# Nanobody substitutions against a quorum-sensing-regulated virulence factor

The target is the quorum-sensing-regulated virulence factor of Pseudomonas weihenstephanensis.

Target sequence: MLRTIIPTVALMLALPLGAQAASLAEFNLEKNLKKTAEKSSQGTPRLMSSGLTDNGFSAEGRVLTNHLVAPQALALDILKNKEAAASVLGRGVCSNKEFRTLLANGAIVRLDIKDDQNNITILSQEIVADNCRPKK

Starting nanobody (both chains are numbered sequentially): EVQLVESGGGLVQAGGSLRLSCAASGSIENVFGMGWYRQAPGKQRVVVASILIIGGKNYSNSVKGRFTISRDNAKNTVYLQMNSLKPEDTAVYYCWLEVNLFEDYWGQGTQVTVSS

Structure prediction before any mutation:
């Protein structure tokens, strides 16, 4: 028979896996990231000396996101030099002691930079612990 | 630990020139930018000039054409050449250094006084 109707009941059996509790380590990491995001967002928006605005942090799962805003001149420079910008920012994350600790515990650190005129993402970069390993 | 040492401030006549220097020492890695802010008496600290590793040089409108920022990467030093100085340029000038994304360092400030 060319067509077999797959019972909806079989799909229902797959759904209970989504309610499966995360491991204790994953649960603790996710809870720590939400707490870190709240703490690190205090005092934001914060204008950095470089001209970037730090709009705070959010956490979802094991991803910690820093929301940054660039003024137009800096946004254009980033767009012209995306690879160099990503490299500098990635090394900055890897050299920050707090981020290194989070990465070592399995976190993903994401930098999300938007321009201030159109609120358009101009750079989105994820860093994991493996990205911070020394290279030869 | 990073330390910033500023020099080159002082008293100068209007129309004159000064060159500020700021040498950074210590463990300096992943420089994002260096620059200068100034604070006039009774005013808020405002940007003067910046130089970013991923971008060019930026100047406030009040100093464009008169001030030039430059950097010596080998010495981890930033300079501010100030020409055609005006009494309105009288302020304490602070250098800054941003490394490792969120690590900002500030100098103690150097006084610039422009007499009419």
């Amino acid at each position: 028979m060319l067509r077999t109707i797959i019972p909806t009941v079989a799909l229902m059996l797959a759904l209970p896996l989504g309610a499966q509790a995360a491991s204790l380590a994953e649960f603790n990491l996710e809870k720590n990231l939400k707490k870190t995001a709240e703490k690190s967002s205090q005092g934001t928006p914060r204008l950095m000396s470089s001209g970037l605005t730090d709009n705070g942090f959010s956490a979802e799962g094991r991803v910690l996101t820093n929301h940054l805003v660039a003024p137009q001149a800096l946004a254009l420079d980033i767009l012209k030099n995306k690879e160099a910008a990503a490299s500098v920012l990635g090394r900055g994350v890897c050299s920050n002691k707090e981020f290194r600790t989070l990465l070592a515990n399995g976190a993903i650190v994401r930098l999300d930079i938007k321009d201030d005129q159109n609120n358009i993402t101009i750079l989105s970069q994820e860093i994991v612990a493996d990205n911070c390993r020394p290279k030869k | 630990e990073v330390q910033l040492v500023e020099s080159g401030g002082g008293l100068v006549q209007a129309g004159g020139s000064l060159r500020l220097s700021c040498a950074a020492s210590g463990s300096i890695e992943n420089v994002f930018g260096m620059g200068w802010y100034r604070q006039a008496p009774g005013k808020q600290r405002v940007v003067v000039a910046s130089i970013l590793i991923i971008g060019g040089k930026n100047y406030s409108n009040s100093v464009k054409g008169r001030f030039t920022i430059s950097r010596d990467n080998a010495k981890n030093t930033v300079y501010l050449q100030m020409n055609s100085l005006k009494p309105e340029d009288t302020a304490v000038y602070y250098c800054w250094l941003e490394v490792n994304l969120f690590e900002d360092y500030w100098g103690q400030g150097t006084q610039v006084t422009v007499s009419s």

Every structure and outcome here is computed, and no binding has been measured.

## The three CDR loops

Problem: In step 1, how do F32G in CDR1 and D104Y in CDR3 affect the starting design, which serves as the template?

Solution: The pair is predicted to be strongly deleterious and is discarded. In the template, Phe32 rests against the target's Ser50, Leu52, Val88 and Leu89, and Asp104 hydrogen-bonds to the target's Ser49. Glycine removes the ring, tyrosine removes the carboxylate, and the model can no longer place the nanobody reliably. Either loss could be responsible.

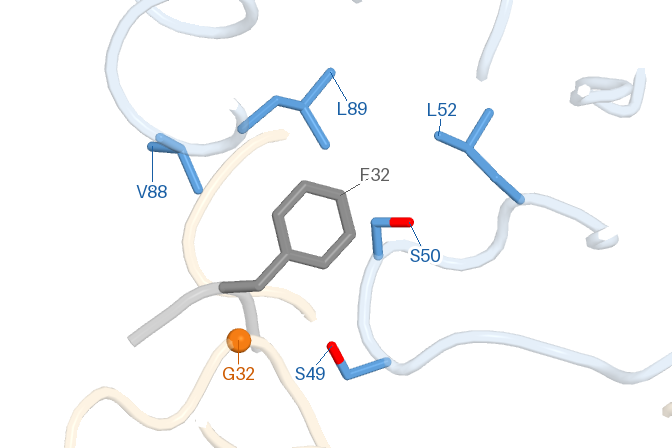
F32G near the target's Ser50, Leu52, Val88 and Leu89, with the old side chain gray, the new one orange and target residues blue. These views use one predicted model apiece and draw its polar contacts as dashes; the description keeps to bonds found in a majority of the models.

Problem: Step 2 makes N30H in CDR1 and I54N in CDR2. What follows?

Solution: By the model, this variant is far less likely to bind, so the template stands. The binder's Asn30 hydrogen-bonds to the target's Arg91 and Ser95, while its Ile54 lies against the target's Ile78, Ala85 and Val88. The variant has no dependable binding mode. A polar amide may suit that hydrophobic patch poorly, though His30 could also be the cause.

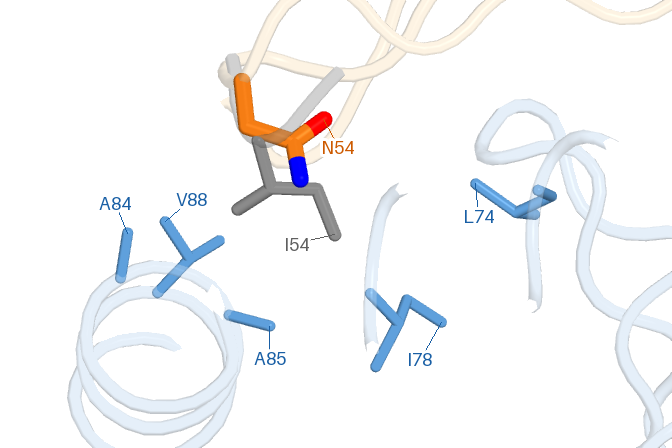
I54N beside the target's Ile78, Ala85 and Val88.

Problem: What happens in step 3, with E29Y in CDR1 and F102T in CDR3?

Solution: The change is computed to be unfavorable and is dropped. Binder position 29 has little contact either way. Phe102, however, meets the target's Met48, Asn66 and Phe99, whereas the smaller threonine only grazes the target's Asn96. Losing the ring is the likelier cause, although the binder's Asn30 also loses its bond to the target's Ser95.

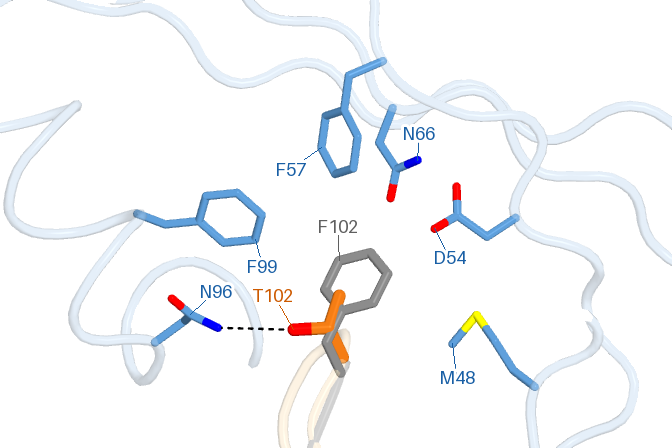
F102T among the target's Met48, Asn66, Asn96 and Phe99.

Problem: Step 4 combines N58R in CDR2 with D104E in CDR3. How does the complex respond?

Solution: These substitutions are predicted to stabilize it greatly, and both enter the template. Where Asn58 hardly reaches the target's Ala73, the long, positive arginine hydrogen-bonds to that residue's backbone and forms a salt bridge with the target's Asp77. Glu104 keeps aspartate's bond to the target's Ser49 and also reaches its backbone and Met48. Extra length plausibly helps, but this step cannot apportion the credit.

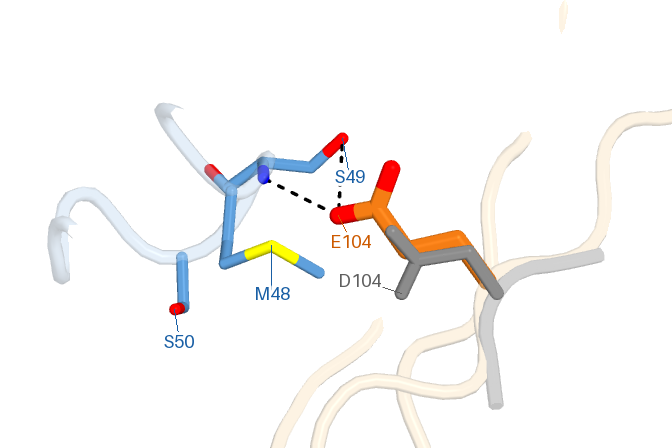
D104E next to the target's Met48, Ser49 and Ser50.

## CDR1, CDR2 and the target's helices

Problem: What do F32Y and L52F do in step 5?

Solution: Together they are predicted to destabilize the complex severely, and neither is kept. Both enlarge binder side chains that touch the target's Ser50, and no trustworthy placement emerges. Tyrosine's hydroxyl may be hard to accommodate near the target's Leu52, Val88 and Leu89, or the rings may crowd each other.

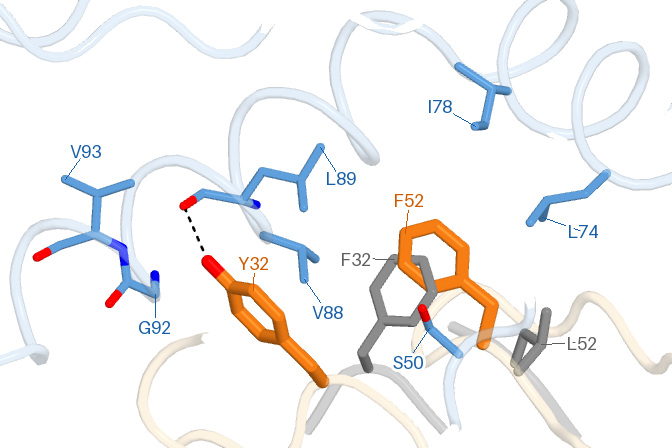
F32Y and L52F near the target's Ser50, Leu74, Val88 and Leu89.

Problem: Step 6 pairs L52F with I54M. What is the result?

Solution: This variant is more likely to bind, by the model, and becomes the template. The binder's Leu52 touches only the target's Ser50, but phenylalanine also covers helix residues Ala73, Leu74 and Asp77. Flexible Met54 trades isoleucine's contacts with the target's Leu74, Ile78 and Ala85 for Asp77 and Lys80. The binder's backbone at 53 and 54 now hydrogen-bonds to Asp77, although Arg58 loses its salt bridge. Since Phe52 is accepted here, Tyr32 becomes the main suspect in step 5.

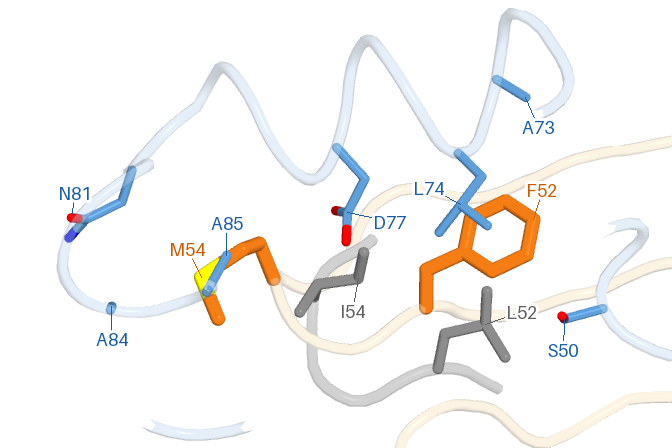
L52F and I54M along the target's Ala73, Leu74, Asp77 and Ala84.

## CDR3 and the region around Ser49

Problem: How does step 7 fare, with N30T in CDR1 and E98Y in CDR3?

Solution: It is computed to be highly unfavorable, and the template is retained. Thr30 lacks asparagine's hydrogen bonds to the target's Arg91 and Ser95. Tyr98 still contacts the target's Met48 and Ser50 but gives up glutamate's bonds to Ser49 and Ser50. The binder's Phe32 and Phe52 also leave Ser50, so the bulky ring may be displacing its neighbors.

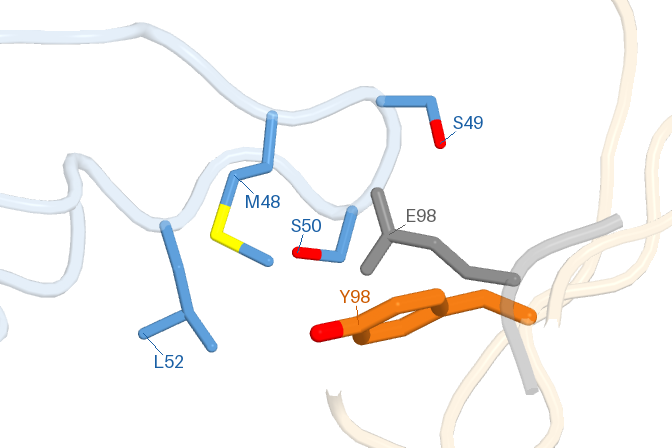
E98Y facing the target's Met48, Ser49 and Ser50.

Problem: Step 8 introduces N100L and L101I at the tip of CDR3. What is their effect?

Solution: They are predicted to be deleterious and are set aside. Leu100 sits more closely against the target's Gly92 than asparagine does, and Ile101 adds the target's Leu68 to the existing Leu111 contact. Meanwhile the binder's Phe102 loses the target's Met48 and Leu68, and Arg58 loses a bond to the target's Ser49 backbone. Local gains may therefore come at a cost elsewhere.

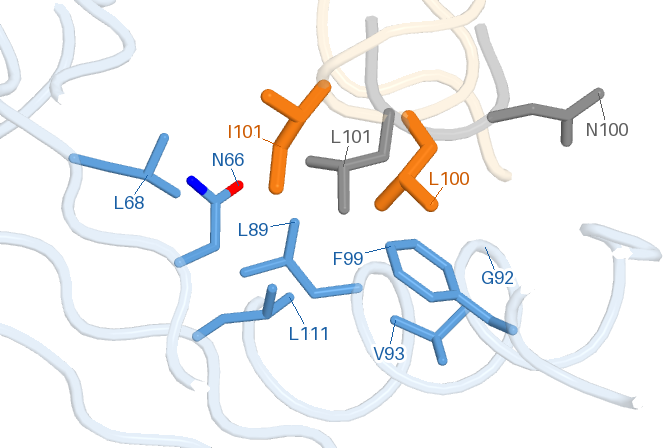
N100L and L101I near the target's Leu68, Gly92 and Leu111.

Problem: What comes of V99R and F102Y, both in CDR3, in step 9?

Solution: The pair is predicted to be beneficial and joins the template. Binder position 99 makes no lasting contact as valine or arginine. Tyr102 gives up phenylalanine's contacts with the target's Met48, Asp54 and Leu68, but hydrogen-bonds to Asn66 and leans against Phe99. A ring with a polar tip appears to suit this mixed surface, though an indirect effect of Arg99 remains possible.

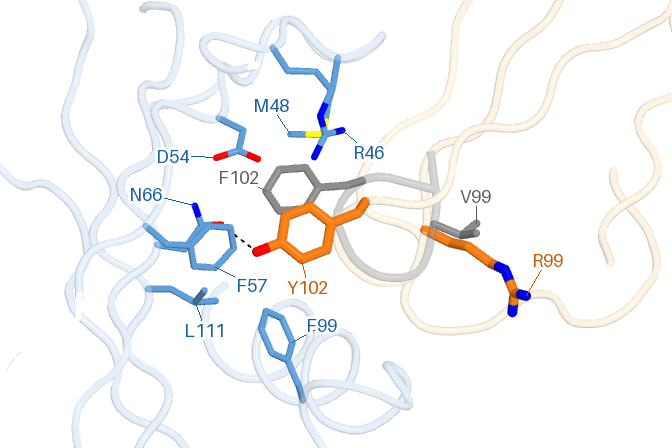
V99R and F102Y, with the target's Met48, Asn66 and Phe99.

Problem: Step 10 tries V31S in CDR1 and E104L in CDR3. What does the model predict?

Solution: The variant is less likely to bind and is not adopted. Serine gives up only Val31's faint contact with the target's Val88. Leucine cannot make Glu104's hydrogen bonds to the target's Ser49 and has no stable contact at all, which is the more plausible cause. The binder's Asn30 also lets go of the target's Arg91.

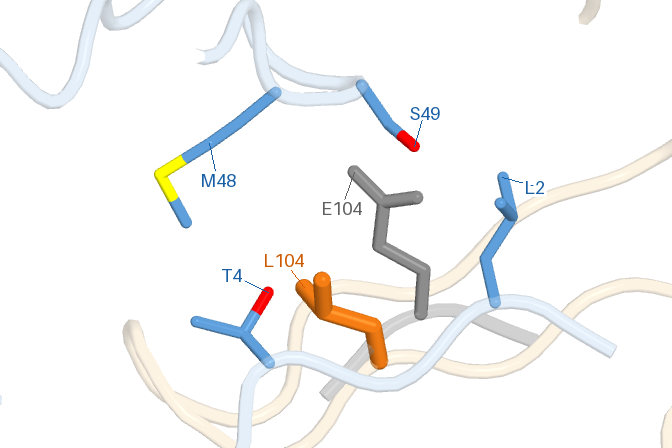
E104L beside the target's Met48 and Ser49.

Problem: In step 11, what follows from E98A and Y102F?

Solution: The combination is predicted to destabilize the complex, so the template stays. Ala98 is too short and nonpolar to keep glutamate's bonds to the target's Ser49 and Ser50. Without the hydroxyl, Phe102 loses the target's Asn66 and shifts toward Gly92 and Val93 while keeping Phe99. Both substitutions remove hydrogen bonds, so either might matter.

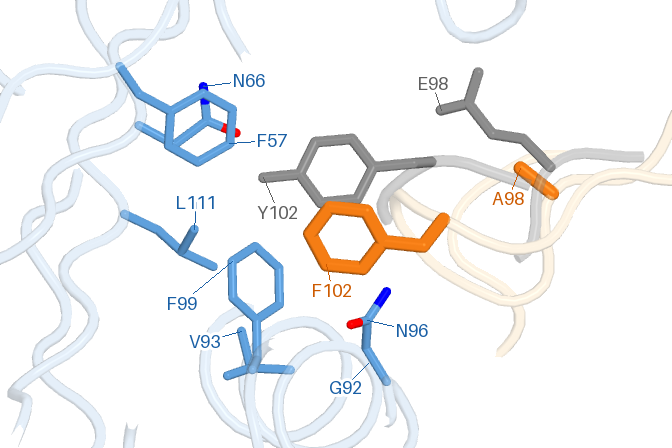
E98A and Y102F, with the target's Asn66, Gly92, Val93 and Phe99.

## The CDR2 and CDR3 contact patches

Problem: Step 12 makes F52L and L101Q. How does it compare with the template?

Solution: It is predicted to be neutral and is not carried forward. The binder's Leu52 loses the target's Ser50 but keeps Ala73, Leu74 and Asp77, so a ring seems unnecessary for reaching that helix. Gln101 exchanges the target's Leu111 for Leu89, hydrogen-bonding to its backbone. The binder's Asn30 loses the target's Arg91 here too, suggesting that this bond is dispensable.

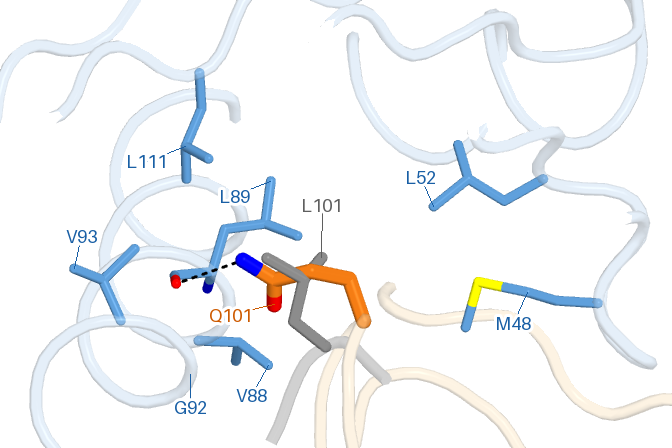
L101Q near the target's Leu89 and Leu111.

Problem: What do K57R in CDR2 and E104D do in step 13?

Solution: Their computed effect is negligible, and the template is unchanged. Either basic side chain at binder position 57 merely brushes the target's Ala73. Asp104 loses the target's Met48 but preserves the hydrogen bonds to Ser49. The carboxylate thus seems to matter more than its reach, hinting that Arg58 supplies much of the gain in step 4.

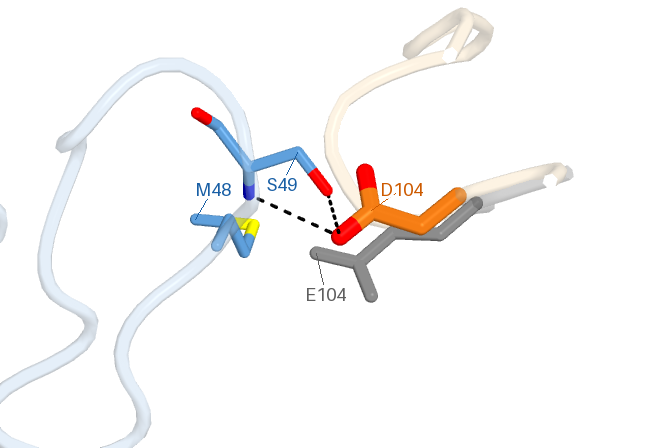
E104D next to the target's Met48 and Ser49.

Problem: Step 14 brings V31T in CDR1 and W96F in CDR3. What is the outcome?

Solution: The pair is predicted to be strongly deleterious and is rejected. Binder position 31 remains marginal. Trp96 spans the target's Ser49 and Ser50, whereas the smaller phenylalanine reaches only Ser49, and the binder's Phe52 also loses Ser50. Tryptophan may brace this region, but these modest contact changes do not fully explain so large an effect.

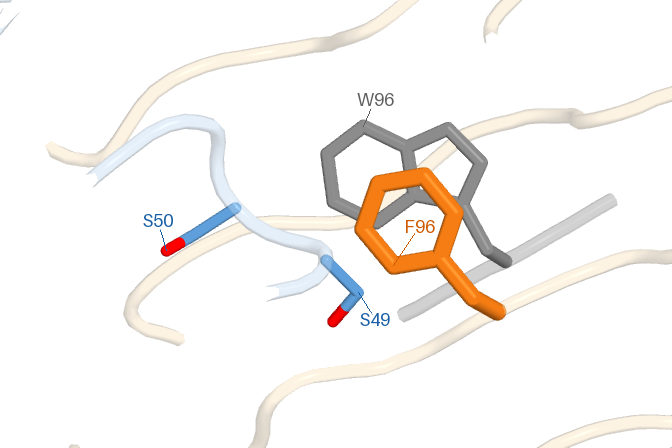
W96F against the target's Ser49 and Ser50.

Problem: What happens when step 15 combines E98A with L101I?

Solution: By the model, binding is about as likely as before, and the template remains. Ala98 again forfeits glutamate's hydrogen bonds, while Ile101 adds the target's Leu89 and Gly92 to Leu111. Unless these effects cancel, both substitutions are tolerated. That points toward Leu100 in step 8, the missing Tyr102 hydroxyl in step 11, and Thr30 or the bulk of Tyr98 in step 7.

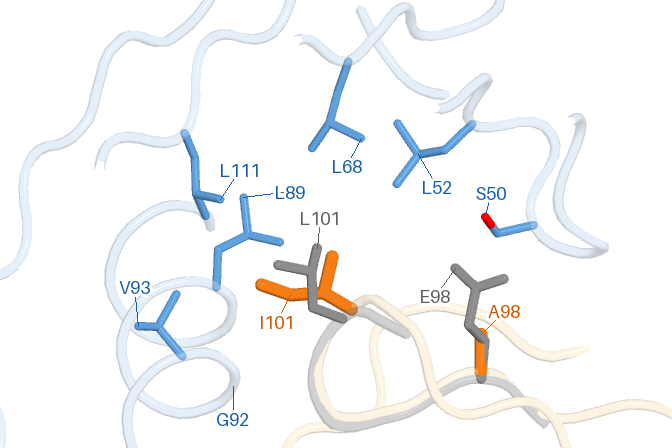
E98A and L101I, with the target's Ser50, Leu89, Gly92 and Leu111.

Problem: How do I53F in CDR2 and L101P fare in step 16?

Solution: They are predicted to leave the stability of the complex about the same and are not kept. Phe53 retains the backbone bond to the target's Asp77 and trades Val88 for Leu74, Ile78 and Ala84. Pro101 leaves the target's Leu111 for Met48, Leu52, Leu68 and Leu89. Losses at the binder's Asn30 and Met54 may offset this broader packing.

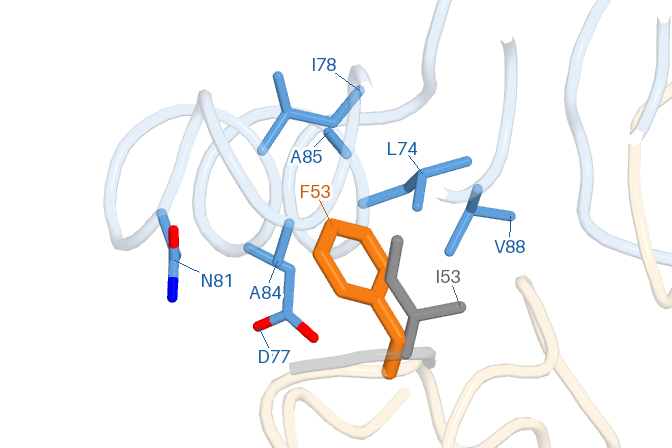
I53F among the target's Leu74, Asp77, Ile78, Ala84 and Ala85.

## What the target wants

The best design is the template from step 9. It carries L52F, I54M, N58R, V99R, F102Y and D104E, and is far more likely to bind than the starting nanobody, by the model.

Final sequence: EVQLVESGGGLVQAGGSLRLSCAASGSIENVFGMGWYRQAPGKQRVVVASIFIMGGKRYSNSVKGRFTISRDNAKNTVYLQMNSLKPEDTAVYYCWLERNLYEEYWGQGTQVTVSS

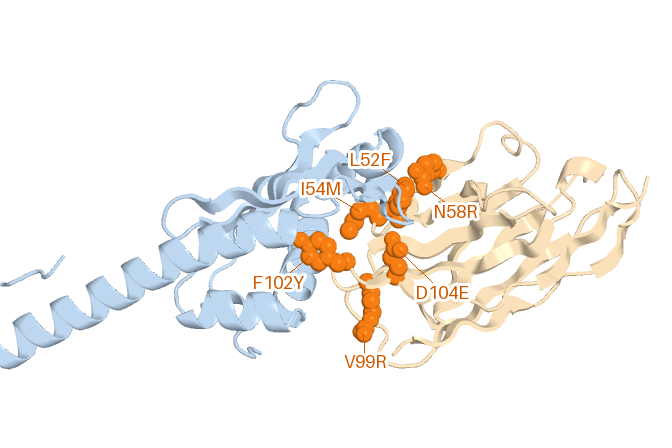
The final complex, with the target pale blue, the binder pale orange and the side chains that differ from the start as orange spheres.

Because the substitutions come in pairs, preferences at single positions are inferences. Along the target's helices, the predictions favor Phe32 against Leu74 and Leu89, hydrophobic side chains at binder positions 52 to 54 with the CDR2 backbone bonded to the target's Asp77, and Arg58 near the target's Ala73. Asn30, facing the target's Arg91 and Ser95, is best left alone.

Around the target's Ser49 and Ser50, the predictions favor the broad ring of Trp96 and an acidic side chain at binder position 104, with Glu98 helpful at most and apparently replaceable by alanine. Binder position 102 does best with tyrosine, which engages the target's Asn66 and Phe99, while position 101 accepts varied chemistry.

The changes to avoid, on these predictions, are glycine or tyrosine at binder position 32, asparagine at 54, a smaller ring at 96, a bulky ring at 98, leucine at 100, threonine at 102, and leucine or tyrosine at 104.